# Mutations in a nanobody designed against UPF0250 protein BA177_12630

The target is UPF0250 protein BA177_12630 from Gammaproteobacteria.

Target sequence: MSDEKPSLLEFPCEFPIKMMGRDSAEFQTTARRIVEQHAGPVSDEAIRTSPSRNGRFISITITIDAESQAQLDAIYIDLSAHDDVLVAL

Starting nanobody, numbered sequentially along the chain: DVQLVESGGGLVQPGGSLRLSCAASGFSIDDYNVGWFRQAPGKEREFIGAIIKIIDYIYYAISERGRFTISRDNSKNTLYLQMNSLRPEDTAVYYCAANRGSKFTFRLQYSIDYWGQGTLVTVSS

All structures here are computer models, and every effect on binding is predicted from them rather than measured.

## Mutant 1: I54T+I55M

I54T+I55M leaves predicted affinity about the same, so the starting design remains the reference, the best design so far. In its CDR2, I54 rests against target L86, and I55 against target M20, F57 and V87. Threonine is more polar than isoleucine and methionine more flexible, but the mutant cannot be placed reliably enough to show how they meet this hydrophobic surface.

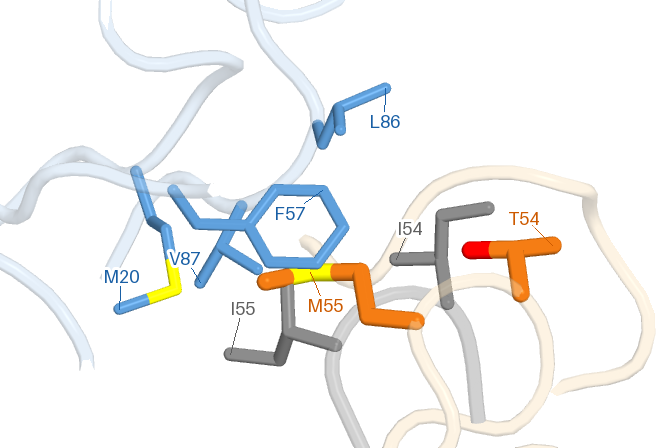
I54T+I55M near target M20, F57, L86 and V87, with old side chains in gray, new ones in orange and target residues in blue. These views use one predicted model apiece and draw its polar contacts as dashes; the discussion ignores those that don't recur across predictions.

## Mutant 2: I54V

With I54V, predicted affinity is essentially unchanged, and the reference stays. The shorter side chain loses steady contact with target L86. Nearby, binder Y59 replaces I55 against target M20, and binder Y57 reaches target S52, so gains may offset losses.

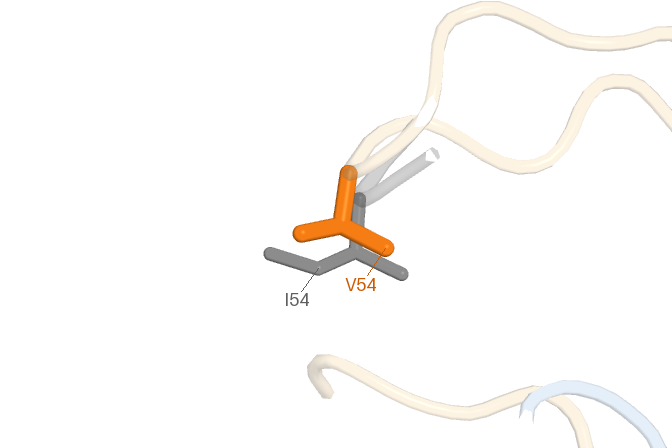
I54V, with the earlier binder superimposed on the new pose and no target residue near enough to draw.

## Mutant 3: I55M

I55M alone makes no appreciable difference to predicted affinity and is not kept. Methionine is hydrophobic, like the isoleucine that covers target M20, F57 and V87, but its placement is too uncertain to say whether it preserves those contacts.

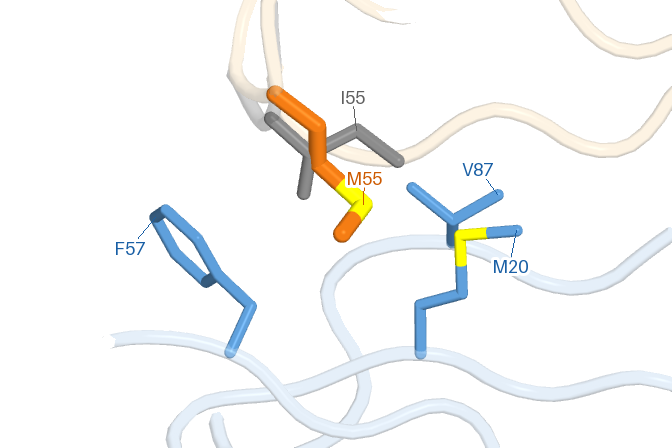
I55M beside target M20, F57 and V87.

## Mutant 4: T105I+F106V

T105I+F106V raises predicted affinity, and this CDR3 mutant becomes the reference. Binder T105 only grazes target Y76, S80 and A88, whereas isoleucine settles against S80 and A88. Binder V106 retains the phenylalanine's contact with target L89 and adds a backbone-to-backbone hydrogen bond with A88. Elsewhere, binder I54 reaches target V87, and binder K103 switches a hydrogen bond from the backbone of target S80 to that of V85.

Both new residues favor an extended backbone, which may help the loop pair with the target strand spanning L86 to L89. This comparison cannot divide the credit between them.

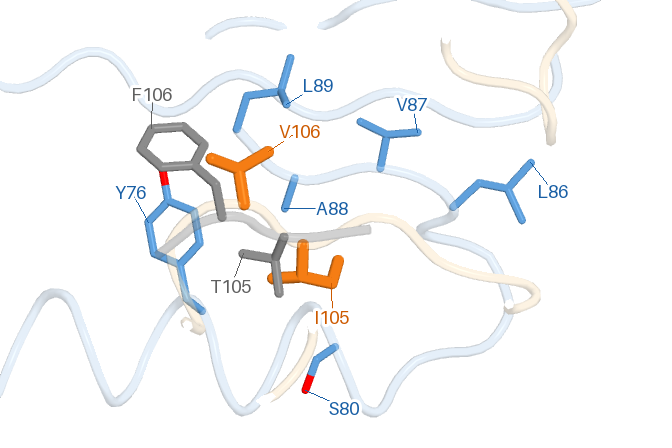
T105I+F106V alongside target Y76, S80 and L86 to L89.

## Mutant 5: I55M

On the new reference, I55M lowers predicted affinity and is set aside. Binder I55 now touches target M20, F57, L86 and V87, while methionine keeps only M20 and F57. Contacts from binder I54 to target V87 and from binder Y59 to target K18 also disappear. A branched side chain may fit better against the strand here, although the neutral result in mutant 3 suggests that this depends on the rest of the binder.

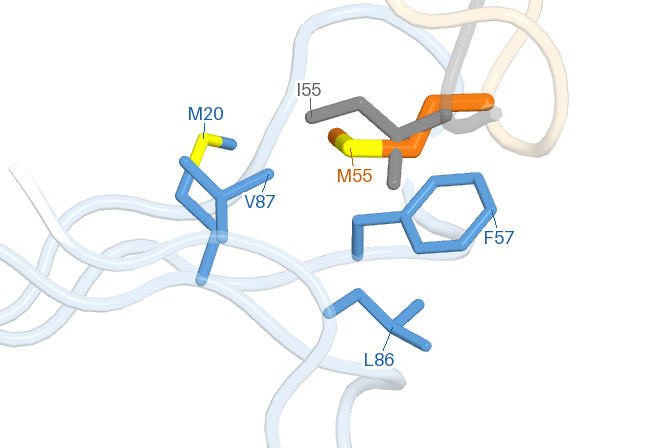
I55M among target M20, F57, L86 and V87.

## Mutant 6: D56Y+K103Y+F104M

With D56Y+K103Y+F104M, predicted affinity falls sharply, and the reference stands. Binder D56 has no persistent partner, but K103 lies against target S80 and hydrogen-bonds to the backbone of H82 and V85. Binder F104 pairs its backbone with target L86 and A88 and packs against V87 and L89.

The mutant has no dependable pose. Losing lysine's amino group or the aromatic ring at 104 could be costly, but none of the three mutations is isolated.

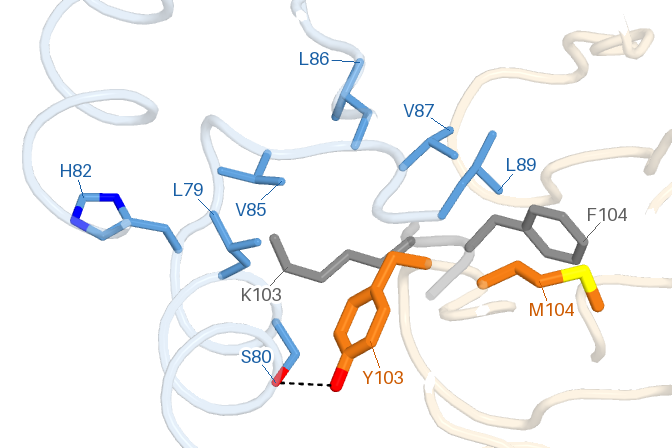
K103Y+F104M near target S80, H82, V85, L86, V87 and L89.

## Mutant 7: I54V+Y57E

I54V+Y57E holds predicted affinity roughly level and is not adopted. Binder V54 keeps target L86 but gives up V87. Where binder Y57 only brushes target M20, glutamate hydrogen-bonds to target S52 and the backbone of R53 and N54. These bonds may merely repay the cost of stripping water from a carboxylate and of lost packing, including that of binder Y59 against target K18.

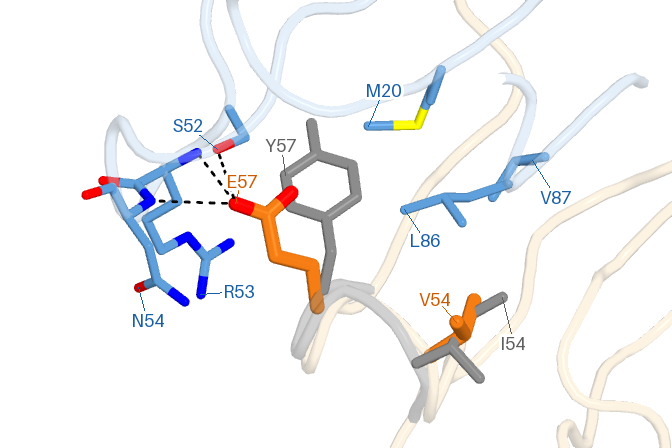
I54V+Y57E with target M20, S52, R53, N54, L86 and V87.

## Mutant 8: Y59A+R107N+Q109H

After Y59A+R107N+Q109H, predicted affinity hardly moves, and the reference is retained. Binder Y59 contacts target K18 and L89, whereas alanine scarcely reaches L89. Binder R107 spans target F15, Y76 and L89, of which asparagine keeps only Y76. Binder position 109 loses a marginal contact with target K5.

A new contact between binder I62 and target P16 may compensate in part, but the contacts do not fully explain why so much lost packing is tolerated.

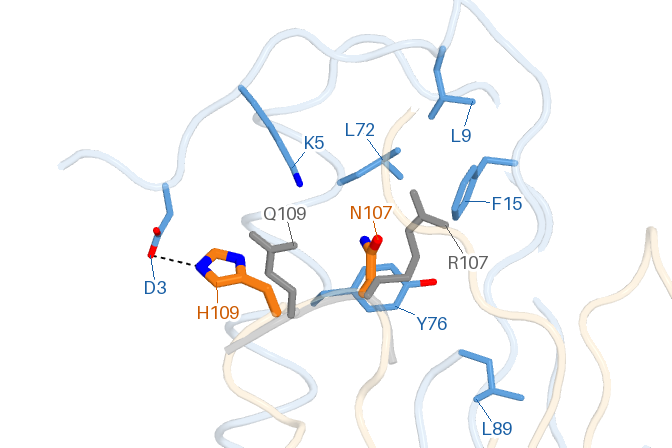
R107N+Q109H near target K5, F15, Y76 and L89.

## Mutant 9: I52Y+I105D

I52Y+I105D causes a large fall in predicted affinity and is discarded. In the reference, binder I52 sits against target V87, and binder I105 against target S80 and A88. Neither replacement can be positioned with confidence. Tyrosine may crowd the first site, and aspartate may bury an unpaired charge at the second, so either or both could be responsible.

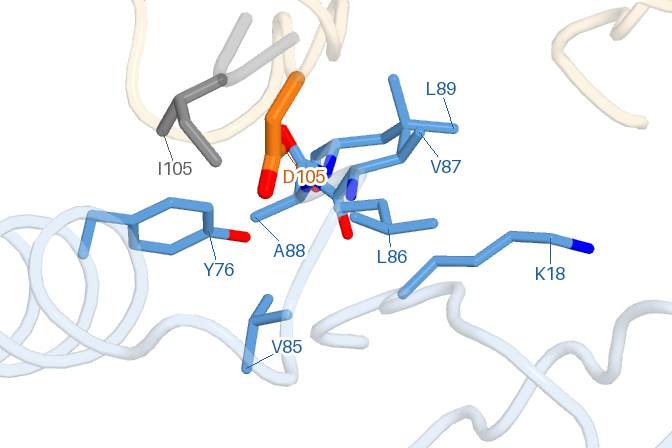
I105D, with the mutant overlaid on the reference pose, near target Y76 and V85 to L89.

## Mutant 10: I52W+K103R

For I52W+K103R, predicted affinity falls, so neither mutation is kept. The fate of binder I52's contact with target V87, and of binder K103's bonds to the backbone of target H82 and V85, is unclear because the pose is uncertain. As in mutant 9, a large aromatic residue at 52 accompanies a loss, which hints at limited room. Arginine's broader tip could also fit poorly where lysine sits.

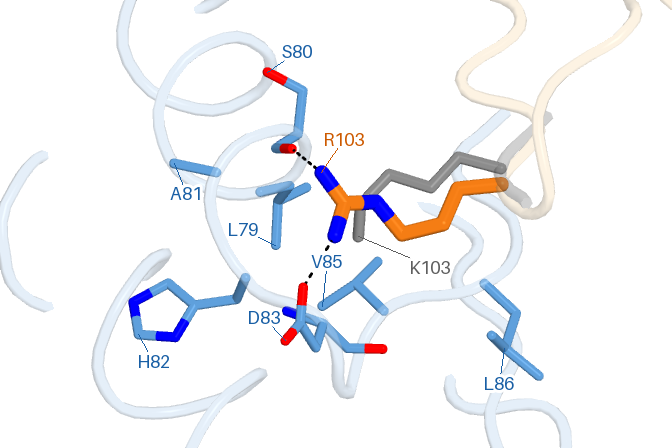
K103R beside target L79 to D83, V85 and L86.

## Mutant 11: I54V+I105T

I54V+I105T yields much the same predicted affinity as the reference, which stays in place. Binder V54 again touches target L86 without V87. The restored threonine at binder position 105 loses packing against target A88 but stays against S80 and hydrogen-bonds to it. A small, neutral polar residue therefore seems acceptable here. F106V may account for much of the rise in mutant 4, though the accompanying I54V blurs that comparison.

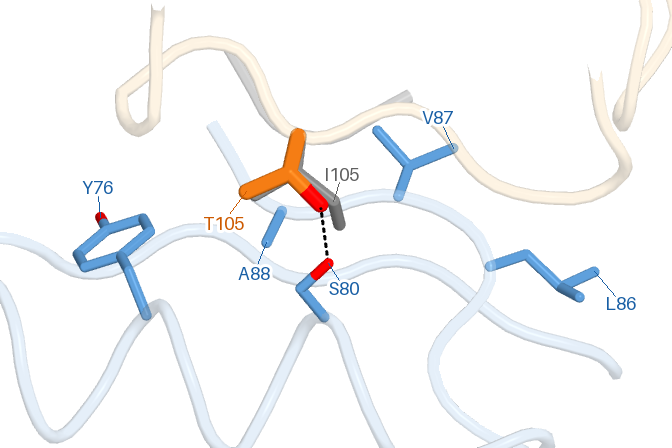
I105T next to target Y76, S80 and A88.

## Mutant 12: I54V+Y57E+N99T

With I54V+Y57E+N99T, predicted affinity rises, and all three mutations enter the reference. Binder V54 keeps target L86 and loses V87, while binder position 57 trades a faint contact with target M20 for faint ones with S52 and N54. Binder K103 regains its bond to the backbone of target S80.

This mutant differs from mutant 7 only by N99T, which points to that CDR3 mutation as the deciding one in this combination. Neither asparagine nor threonine there contacts the target steadily, so the effect may be indirect, perhaps through loop shape.

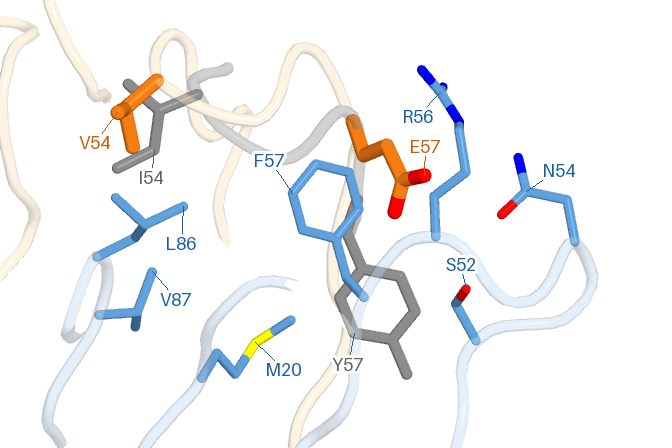
I54V+Y57E near target M20, S52, N54, L86 and V87.

## Mutant 13: R100P

R100P brings a further rise in predicted affinity and is carried into the reference. Neither residue at this CDR3 position has a lasting target contact, and binder E44 loses its contact with target L9, so the contacts do not explain the gain. Proline restricts the backbone and may hold the following residues in a shape suited to the target strand.

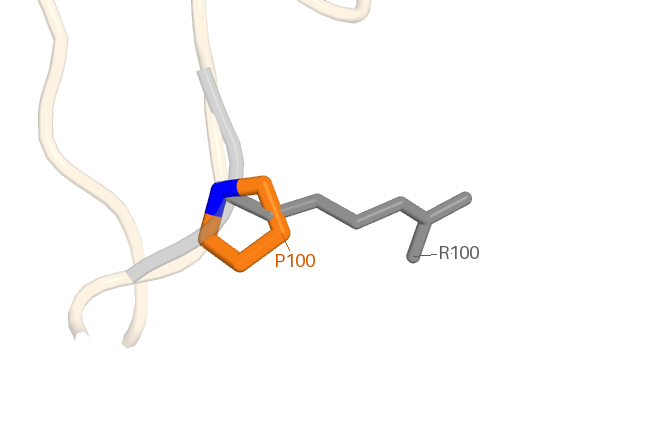
R100P, with no target residue close enough to be shown.

## Mutant 14: V54K+F104M+R107K

V54K+F104M+R107K sends predicted affinity steeply down and is not retained. The mutations put a charge where binder V54 meets target L86, remove binder F104's ring beside target V87 and L89, and shorten the side chain that spans target F15, Y76 and L89. No reliable pose emerges. F104M is shared with the large loss in mutant 6, making it a plausible cause, although it is not tested alone.

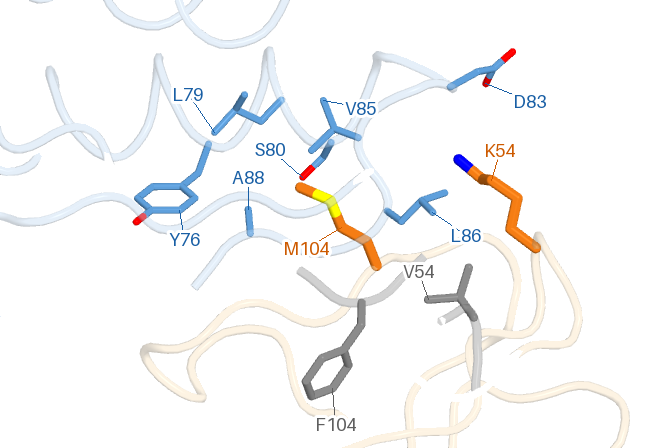
V54K+F104M near target Y76, S80, V85, L86 and A88.

## Mutant 15: I55V+S102G

I55V+S102G reduces predicted affinity, leaving the reference as it is. Valine preserves binder I55's contacts with target M20, F57 and V87, and glycine at 102, like serine, only skims target L86. The losses lie elsewhere: binder E57 gives up its bond to target S52 and its packing against R53, and binder R107 leaves target L89. Glycine might loosen CDR3, but the local contacts offer no explanation.

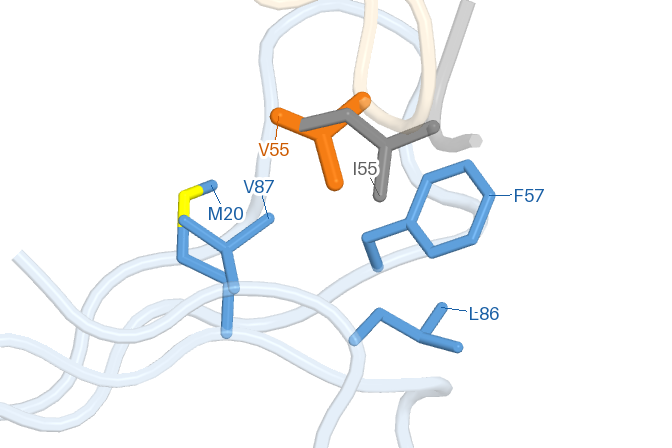
I55V beside target M20, F57, L86 and V87.

## Mutant 16: I55V

Made alone, I55V has little effect on predicted affinity and is not carried forward. Valine keeps target M20, F57 and V87 and adds L86, while binder F47 loses target L89 and binder E57 loses its bond to target S52. The fall in mutant 15 thus seems to come from S102G, alone or together with the valine.

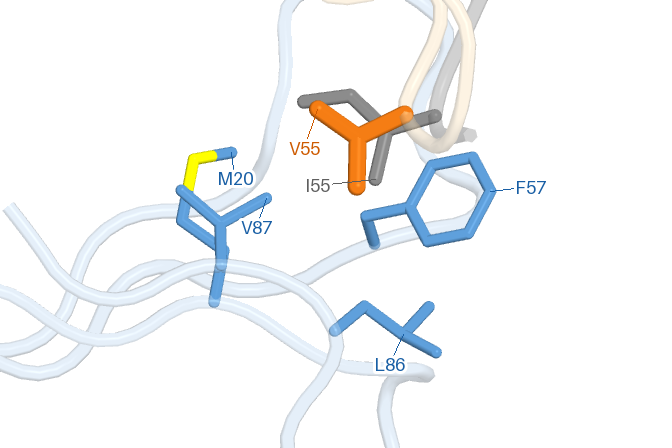
The single mutation I55V with target M20, F57, L86 and V87.

## Mutant 17: V54L+Y59S+F104P

With V54L+Y59S+F104P, predicted affinity falls far below the reference. Binder L54 still touches target L86, and binder S59 replaces tyrosine's packing against target K18 and L89 with a hydrogen bond to K18. Binder P104, however, loses the backbone bonds to target L86 and A88 and the packing against V87 and L89.

The pose shifts: binder I105 now pairs with target A88, and binder I52 and I55 both leave target V87. Proline has no backbone amide hydrogen to donate, so disrupted strand pairing is a likely cause, though the other mutations may contribute.

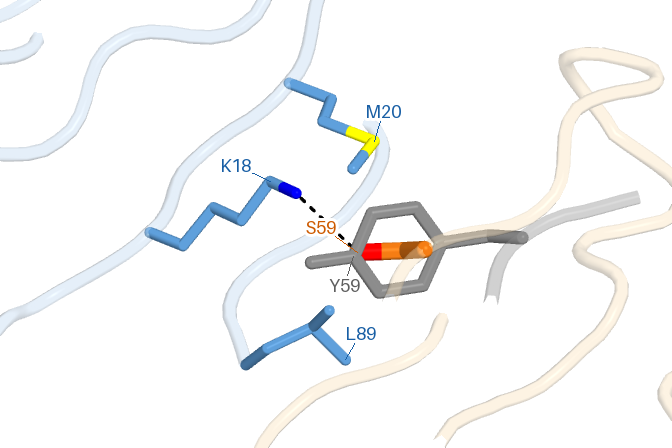
Y59S near target K18, M20 and L89.

## The final design and what the target favors

The best design is mutant 13, which carries I54V+Y57E+N99T+R100P+T105I+F106V. Its predicted affinity is far above that of the start, and its interface is modelled with moderate confidence.

Final sequence: DVQLVESGGGLVQPGGSLRLSCAASGFSIDDYNVGWFRQAPGKEREFIGAIIKVIDEIYYAISERGRFTISRDNSKNTLYLQMNSLRPEDTAVYYCAATPGSKFIVRLQYSIDYWGQGTLVTVSS

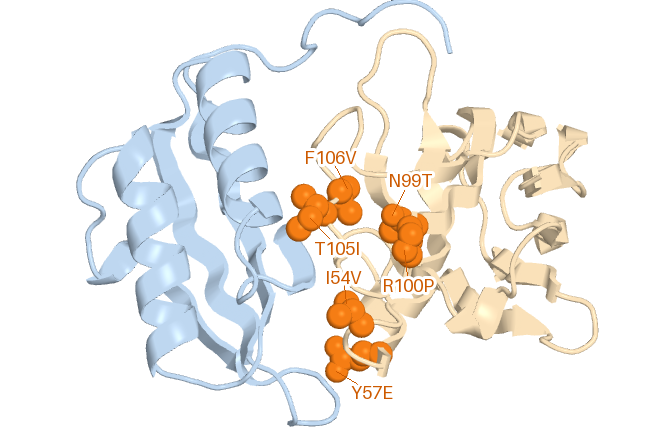
The final complex, with the target in pale blue, the binder in pale orange and side chains that differ from the start as orange spheres.

The predictions favor a CDR3 that pairs with the target strand from L86 to L89 through the backbones of binder F104 and V106. They favor keeping phenylalanine at 104, valine at 106 and isoleucine or threonine at 105. Lysine suits 103, where it bonds to the backbone of target S80, H82 and V85. Binder R107 and L108 extend the packing toward target F15, Y76 and I77, although asparagine at 107 is tolerated in one combination. Binder T99 and P100 appear to help without steady target contact.

In CDR2, the models favor branched aliphatic side chains at 52, 54 and 55, covering target M20, F57, L86 and V87. Polar contacts border this patch, with binder E57 bonding to the target loop from S52 to N54 and binder D56 forming a salt bridge with target R56, though neither is shown to raise predicted affinity alone.

The predictions argue against methionine at binder position 55 once I105 and V106 are present, and against glycine at 102. More tentatively, since these appear only alongside other mutations, they disfavor methionine or proline at 104, large aromatics at 52, tyrosine or arginine at 103, and aspartate at 105.